Interviewer: The target is a DUF4404 family protein from Streptomyces: MGTYHFHGGVSGVQNSFGDHNQNLLVANLDELVERVRAEQPAQTSEAEQLRDELVLAATQNRPVDQSRTREWLTTIREGAGASSGVLTLVTSLTALLGL

The starting nanobody, numbered sequentially, is: QVQLQESGGGLVQAGGSLRLSCTTSGRTFGILNISWFRQAPGEEREFVGAILIESGRTYYADSVKGRFTISRDNAKNTFYLQMNSLKTEDTAVYYCAALQLTSGSSPSLYHYWGQGTQVTVSS

The two are predicted to dock like this:
């Protein structure tokens, strides 16, 4: 049974990802989506779906869907410029996820 | 941090419908989703569904797809779980939860939970 606080209060929450790197990953997802919308709008859907999956995985305390996540990251990377901020973020996310 | 309060639980016959509400208050910045979980006696807490704040997209556990719907009111501080075609296995305490990212140089994710509301589905 998880830790709960009473009505209207704060519940005790375990780190949903189990480590600090995953929290940093989620913290950077809004920046990725904003940059994709601005710099490569054709891949906005992929960036939004990636954000949704990472948030959903954290919510459910489960691993991300690696196949779909890899596919989204590949599509975003293919749309990115060689020295863009999007490429930097995608590279970091790929490494943090072990993909 | 965000504060959450559920309402709308009760007793309903199988095949019936019930709508739960979750009202958010307090610090709402950084909320990534509002989600519903349920827990039957002796079981682990089970994900039911979520609405993602930025996109508005909804996602559901396979066991409730097509029967349950999450929505948000126009004031954006109340979220609903509409439960249709209820089954006895839907009997549980239902909790709403928020996944919230803390601010600062080392942000962390926290789940915040409401008190829970009992749903009982009789055959």
């Amino acid at each position: 049974m998880g830790t709960y606080h009473f009505h209207g209060g704060v519940s005790g929450v375990q780190n949903s990802f189990g480590d600090h790197n995953q929290n940093l990953l989620v913290a950077n997802l809004d920046e990725l989506v904003e940059r994709v919308r601005a710099e490569q709008p054709a891949q906005t859907s992929e960036a939004e779906q990636l954000r949704d999956e990472l948030v959903l995985a954290a919510t459910q305390n489960r691993p991300v869907d690696q196949s779909r996540t890899r596919e989204w990251l590949t599509t975003i990377r293919e749309g990115a410029g060689a020295s863009s901020g999007v490429l930097t973020l995608v590279t970091s996310l790929t490494a943090l996820l072990g993909l | 941090q965000v504060q959450l309060q559920e309402s709308g639980g009760g007793l309903v016959q199988a095949g019936g419908s019930l709508r739960l509400s979750c009202t958010t208050s307090g610090r709402t910045f950084g909320i990534l989703n509002i989600s519903w979980f349920r827990q039957a006696p002796g079981e682990e807490r089970e994900f039911v569904g979520a609405i993602l704040i930025e996109s508005g997209r909804t996602y559901y556990a396979d066991s409730v797809k097509g029967r349950f719907t999450i929505s948000r009111d126009n004031a954006k501080n109340t979220f609903y779980l509409q439960m249709n075609s209820l089954k006895t296995e839907d009997t549980a305490v239902y909790y709403c939860a928020a996944l919230q990212l803390t601010s600062g140089s080392s942000p962390s994710l926290y789940h915040y939970w409401g008190q829970g509301t009992q749903v009982t589905v009789s055959s």

Designer: All the structures and binding outcomes here are computed predictions, with no laboratory measurement behind them.

Interviewer: The binder's Ser35, in CDR1, grazes target Thr59. What would you expect from Ser35Lys?

Designer: Expect much weaker binding. The mutant has no reliable pose, so I can only infer that a long, charged side chain fits poorly where serine sits.

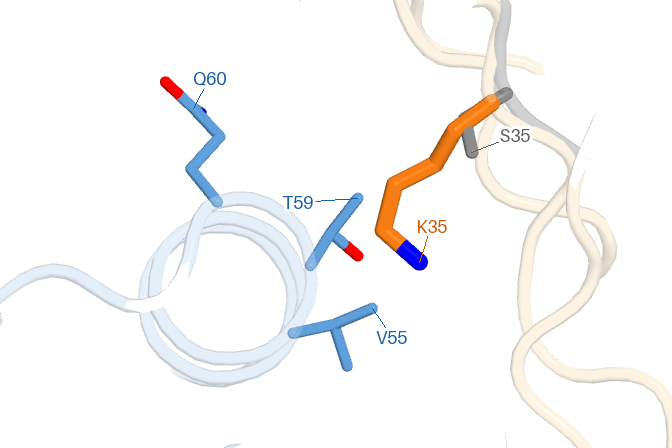
Ser35Lys overlaid on the starting pose near target Val55, Thr59 and Gln60, with the old side chain gray, the new one orange and target residues blue. These views use one predicted model apiece and draw its polar contacts as dashes; the text follows the consensus of the predictions, so the two can differ.

Interviewer: Pro107 in CDR3 rests against target Ala27. Does Pro107Met bind better or worse than our template, the starting design?

Designer: Worse, in the prediction, and its placement is uncertain. Proline's rigid ring may help shape the loop in a way flexible methionine cannot.

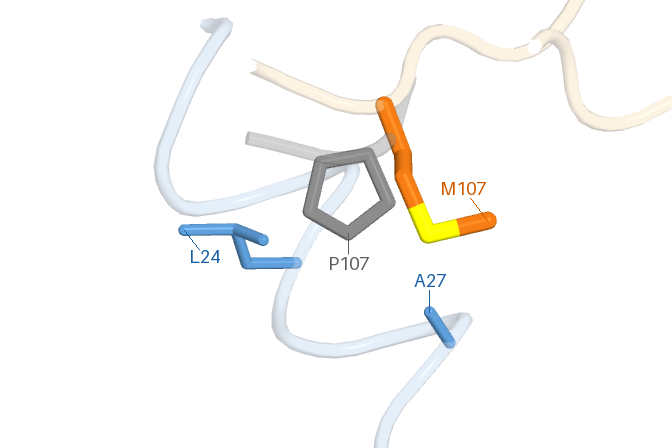
Pro107Met beside target Leu24 and Ala27.

Interviewer: Leu52 in CDR2 lies against target Asp52 and Leu56. Does Leu52Lys reduce affinity?

Designer: Yes, predicted affinity falls, and no clear binding mode emerges. Lysine could in principle pair with the aspartate, but nonpolar packing against this helix probably matters more.

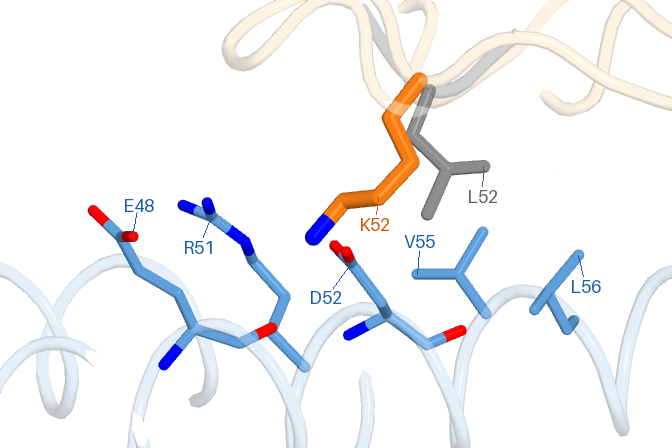
Leu52Lys overlaid on the template pose near target Asp52, Val55 and Leu56.

Interviewer: Ser108 in CDR3 just reaches target Asn23. With Ser108Val, would the complex be more or less stable?

Designer: More stable, as modelled, so this becomes the template. Valine makes the same marginal contact, which leaves the gain unexplained.

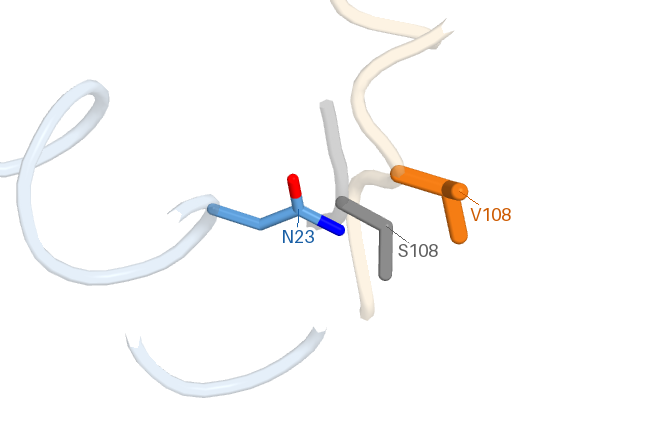
Ser108Val beside target Asn23.

Interviewer: Leu99 in CDR3 brushes target Val55, Ala58 and Thr59. What should I expect from Leu99Asn?

Designer: Expect a large loss of binding, with no dependable pose. Light as those contacts are, this mostly nonpolar patch may be a poor place for an amide that needs hydrogen-bond partners.

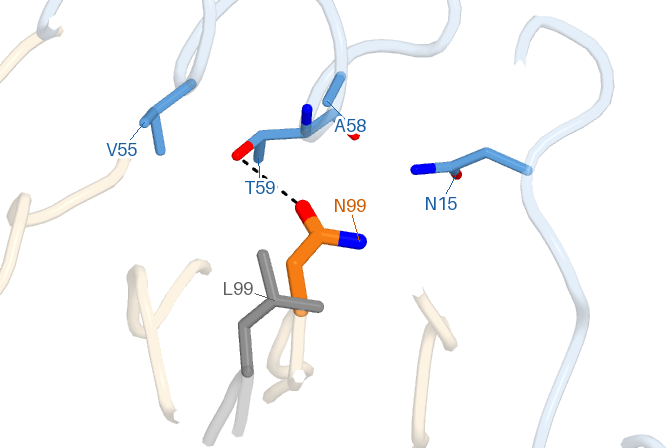
Leu99Asn near target Val55, Ala58 and Thr59.

Interviewer: Arg57 in CDR2 forms salt bridges with target Glu48 and Asp52, while binder Ser35 skims target Thr59. Is Ser35Lys+Arg57Ser better or worse than the template?

Designer: Far worse, by prediction, and it cannot be placed reliably. Losing the salt bridges plausibly hurts, but Ser35Lys is already damaging alone, so the cost of Arg57Ser is unclear.

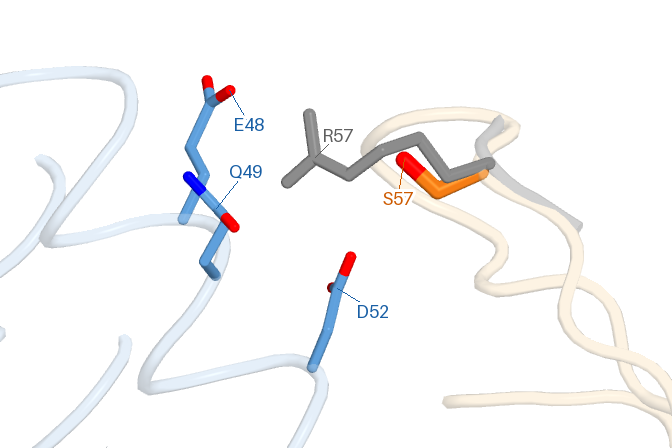
Arg57Ser overlaid on the template pose near target Glu48, Gln49 and Asp52.

Interviewer: Glu54 in CDR2 leans on target Arg51, and His111 in CDR3 on target Thr59. Does Glu54Leu+His111Leu lower affinity?

Designer: Yes, computed affinity drops sharply, leaving no trustworthy contacts to inspect. Removing an acid beside a target arginine could be costly, but I cannot separate the two substitutions.

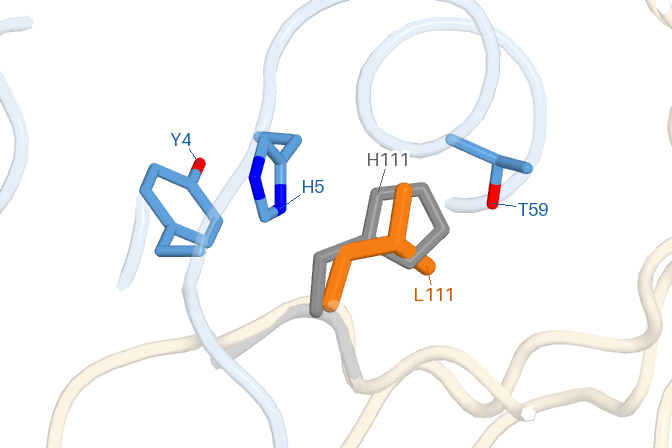
His111Leu overlaid on the template pose near target Tyr4, His5 and Thr59.

Interviewer: Take binder Arg57 alone, with its bridges to target Glu48 and Asp52. Would Arg57Tyr make the complex more or less stable?

Designer: Much less stable, the prediction says, with the pose unresolved. Tyrosine is large but neutral, so the acidic pair presumably loses its nearby positive partner.

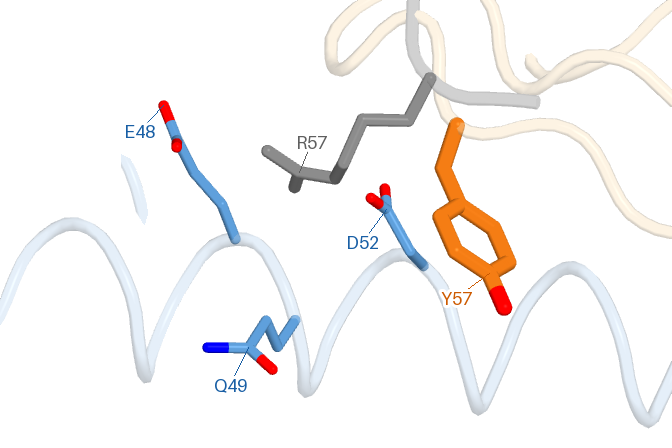
Arg57Tyr near target Glu48, Gln49 and Asp52.

Interviewer: Besides bridging those acids, binder Arg57 sits near the like charge of target Arg51. What do you expect from Arg57Glu?

Designer: I expect far weaker binding. No convincing pose appears. Any attraction to target Arg51 is probably outweighed by repulsion from the two acids.

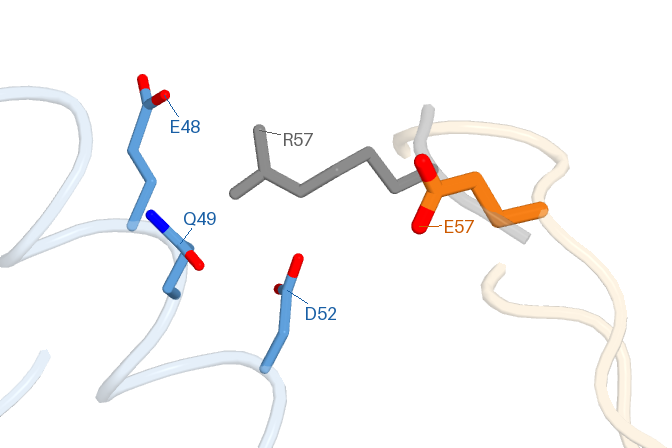
Arg57Glu near target Glu48, Gln49 and Asp52.

Interviewer: Ser55 in CDR2 hydrogen-bonds to target Asp52, one of binder Arg57's two acidic partners. If I order Ser55Arg+Arg57Asn, should it bind better or worse?

Designer: Better; predicted binding improves, and both substitutions join the template. The binder's Arg55 now bridges target Glu48 and Asp52, despite lying near target Arg37, and its Asn57 hydrogen-bonds to that same aspartate. The pose shifts, bringing binder Trp113 against target Val13 and taking binder Asn33 off target Val55. The arginine's job seems to move along the loop, though neither substitution can take the credit alone.

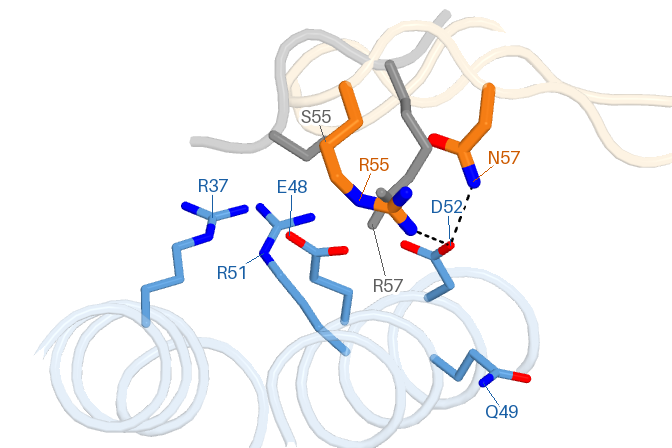
Ser55Arg+Arg57Asn near target Arg37, Glu48, Arg51 and Asp52.

Interviewer: Binder Arg55 now holds the acidic pair, while His111 contacts target Thr59 and makes a backbone hydrogen bond with target Gln14. Does Arg55Tyr+His111Leu reduce affinity?

Designer: Yes, modelled affinity falls steeply, and the binding geometry is uncertain. Losing the salt bridges is a likely cause, though this pair does not isolate it.

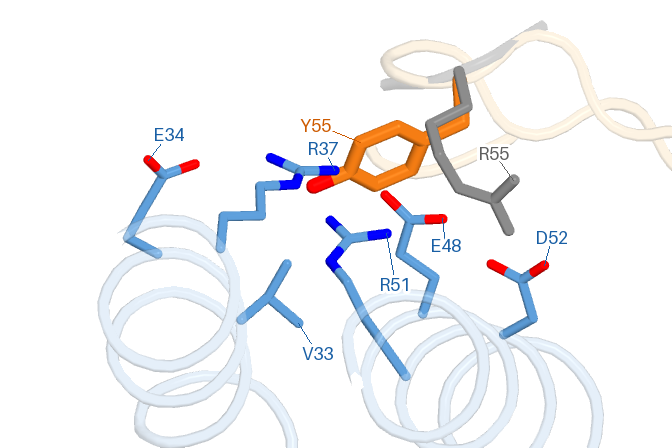
Arg55Tyr overlaid on the template pose near target Arg37, Glu48 and Asp52.

Interviewer: Asn33 in CDR1 hydrogen-bonds to target Thr59, and Tyr112 in CDR3 grazes target Val13. How would Asn33Leu+Tyr112Leu affect the complex's stability?

Designer: It is predicted to be far less stable, without a settled pose. Leucine's side chain cannot replace asparagine's hydrogen bond, and losing the aromatic ring may also contribute.

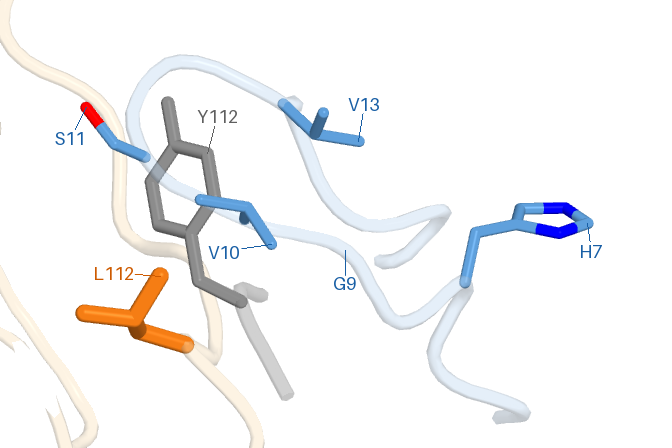
Tyr112Leu near target Val10, Ser11 and Val13.

Interviewer: In this template, binder Leu99 sits against target Ala58, and binder Arg55 bridges the acids. What would you expect from Arg55Lys+Leu99Gln?

Designer: Expect much weaker binding. The new contacts cannot be read with confidence. Glutamine recalls the unfavorable polar swap Leu99Asn, but lysine may also be a poor stand-in for arginine.

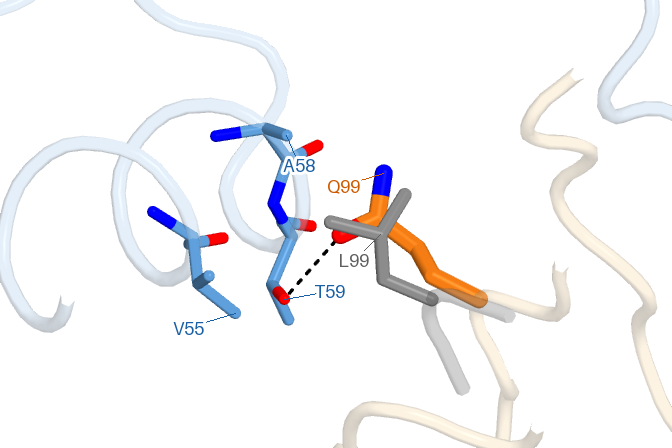
Leu99Gln near target Val55, Ala58 and Thr59.

Interviewer: Tyr59 in CDR2 hydrogen-bonds to target Asp52 and presses against both it and target Leu56. Does Tyr59Trp bind better or worse?

Designer: Far worse, as computed, with no well-defined pose. Tryptophan is bulkier and lacks the hydroxyl, so it probably cannot reproduce that combination of packing and hydrogen bonding.

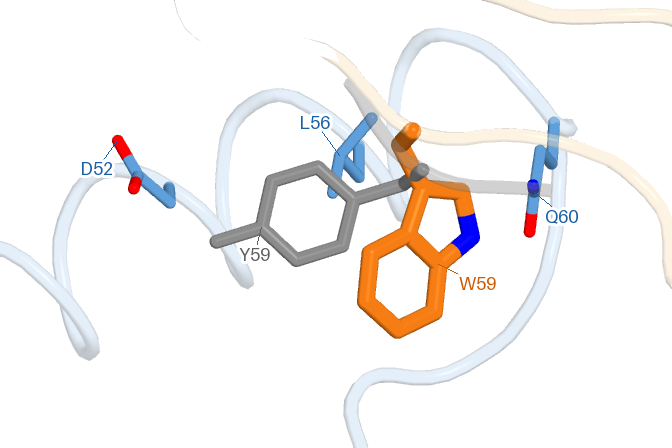
Tyr59Trp near target Asp52, Leu56 and Gln60.

Interviewer: Does Arg55Lys alone, at the binder position bridging target Glu48 and Asp52, reduce affinity?

Designer: Yes, predicted affinity decreases greatly. Lysine keeps the packing and salt bridge with target Glu48 but loses Asp52, and a new bridge from binder Glu54 to target Arg51 does not compensate. Arginine's broad, forked tip apparently spans both acids where a single amino group does not.

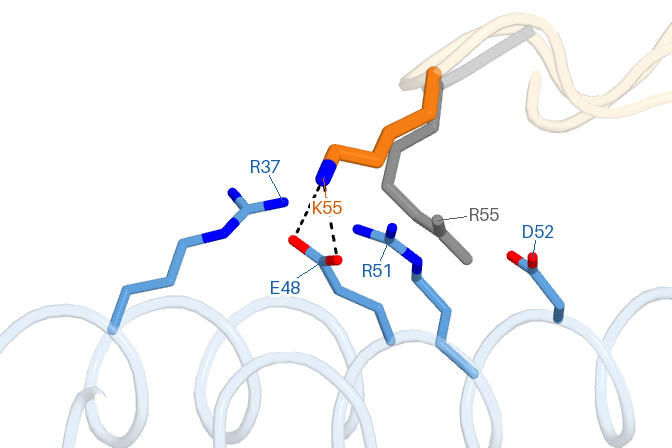
Arg55Lys near target Arg37, Glu48, Arg51 and Asp52.

Interviewer: Binder Ser35 lightly touches target Thr59, and binder Leu99 meets target Ala58. Would Ser35Phe+Leu99Tyr give a more or less stable complex?

Designer: A much less stable one, by prediction, and its arrangement is unclear. Two aromatic rings may overcrowd this stretch of helix, though either could be responsible alone.

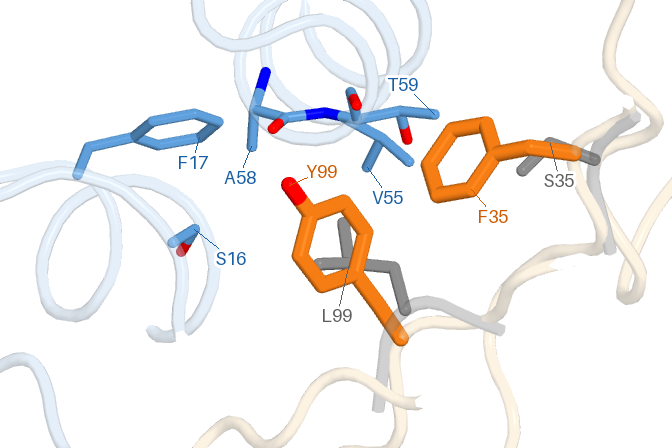
Ser35Phe+Leu99Tyr overlaid on the template pose near target Val55, Ala58 and Thr59.

Interviewer: Tyr110 in CDR3 brushes target Asn15, and binder Arg55 has its two salt bridges. What should I expect from Arg55Ser+Tyr110Thr?

Designer: Expect weaker binding. Serine offers only a hydrogen bond to target Asp52, and threonine finds no lasting contact. The pose shifts, restoring binder Asn33 against target Val55 but breaking a bridge between binder Glu54 and target Arg37. Lost charge pairing probably contributes, although the contacts don't explain why this mutant suffers less than Arg55Lys.

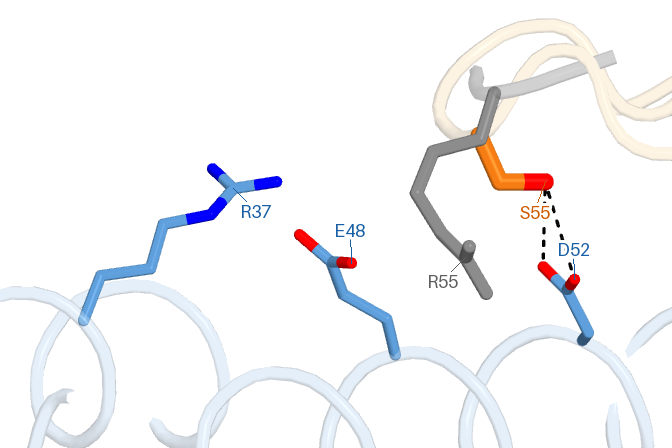
Arg55Ser near target Arg37, Glu48 and Asp52.

Interviewer: In CDR3, Leu101 rests on target Ala27 and Val108 skims target Asn23. Is Leu101Asn+Val108Gly better or worse than the template?

Designer: Neither; predicted binding is about the same, so the template stays. In a shifted pose, asparagine lies against target Val26, glycine grazes target Gln22 and Asn23, and binder Trp113 leaves target Val13. This part of the interface seems adaptable, unless the two effects cancel.

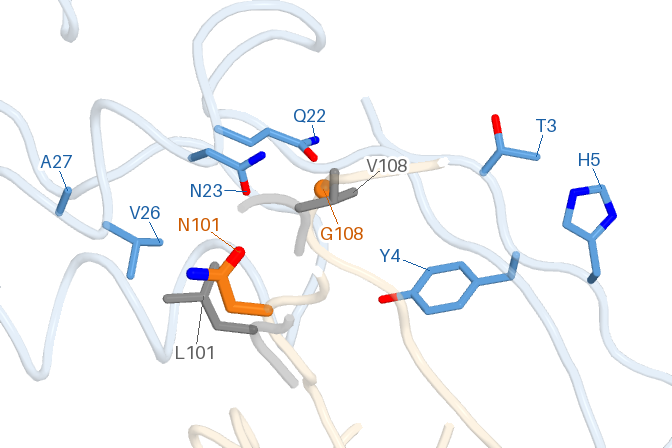
Leu101Asn+Val108Gly near target Gln22, Asn23, Val26 and Ala27.

Interviewer: Binder Leu52 contacts target Asp52 and Leu56, while binder His111 hydrogen-bonds to the backbone of target Gln14 and Thr59. Does Leu52Met+His111Leu reduce affinity?

Designer: No, predicted affinity increases, and both substitutions are kept. Methionine retains leucine's contacts and adds target Val55. Binder Leu111 trades histidine's contacts for a backbone-to-backbone hydrogen bond with Ser11, in a target strand, while binder Leu99 loses its packing against target Ala58. Methionine's flexible nonpolar reach and the strand pairing may both help, but their shares are unknown, and His111Leu also appears in two much poorer mutants.

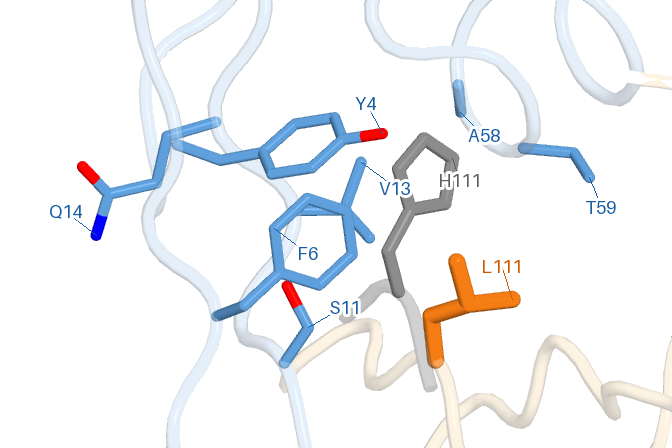
His111Leu near target Ser11, Gln14 and Thr59.

Interviewer: Which design comes out best overall?

Designer: The one carrying Leu52Met+Ser55Arg+Arg57Asn+Ser108Val+His111Leu, which has a confidently modelled interface and is predicted to bind far better than the start: QVQLQESGGGLVQAGGSLRLSCTTSGRTFGILNISWFRQAPGEEREFVGAIMIERGNTYYADSVKGRFTISRDNAKNTFYLQMNSLKTEDTAVYYCAALQLTSGSSPVLYLYWGQGTQVTVSS

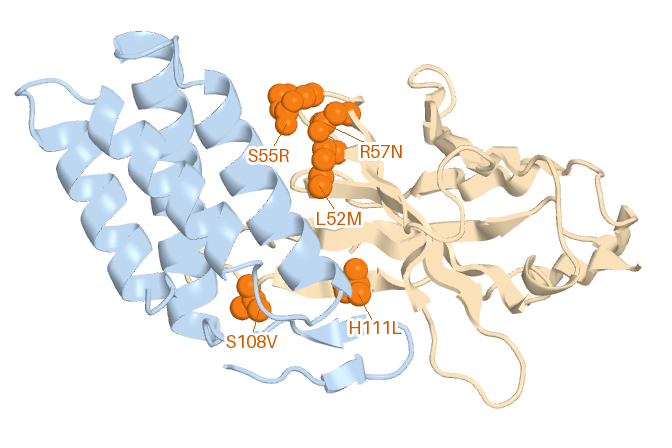
The whole final complex, with the target pale blue, the binder pale orange and side chains that differ from the start as orange spheres.

Interviewer: What does this target want from a binder?

Designer: The predictions favor a CDR2 arginine that reaches both Glu48 and Asp52 on the target helix, best placed at binder position 55 with asparagine at 57. Beside it, they favor a nonpolar residue such as methionine at binder position 52, covering target Val55 and Leu56, and tyrosine at binder position 59, hydrogen-bonding to target Asp52.

Farther along that helix, the binder's Asn33 and Phe37 meet target Thr59, and its Phe47 meets target Gln60. Nearby, the binder fares best keeping a small serine at 35 and leucine at 99.

In CDR3, the predictions favor proline at 107 and valine over serine at 108, although 101 and 108 tolerate a joint change. In the best design, binder Leu111 and Trp113 make backbone hydrogen bonds with target Ser11 and Gly9, while binder Tyr110 and Tyr112 lie against target Val10.

They disfavor leaving the acidic pair without an arginine, even with lysine in its place. Other binder changes they argue against are lysine at 35 or 52, asparagine at 99, tryptophan at 59, and aromatic rings at 35 and 99 together.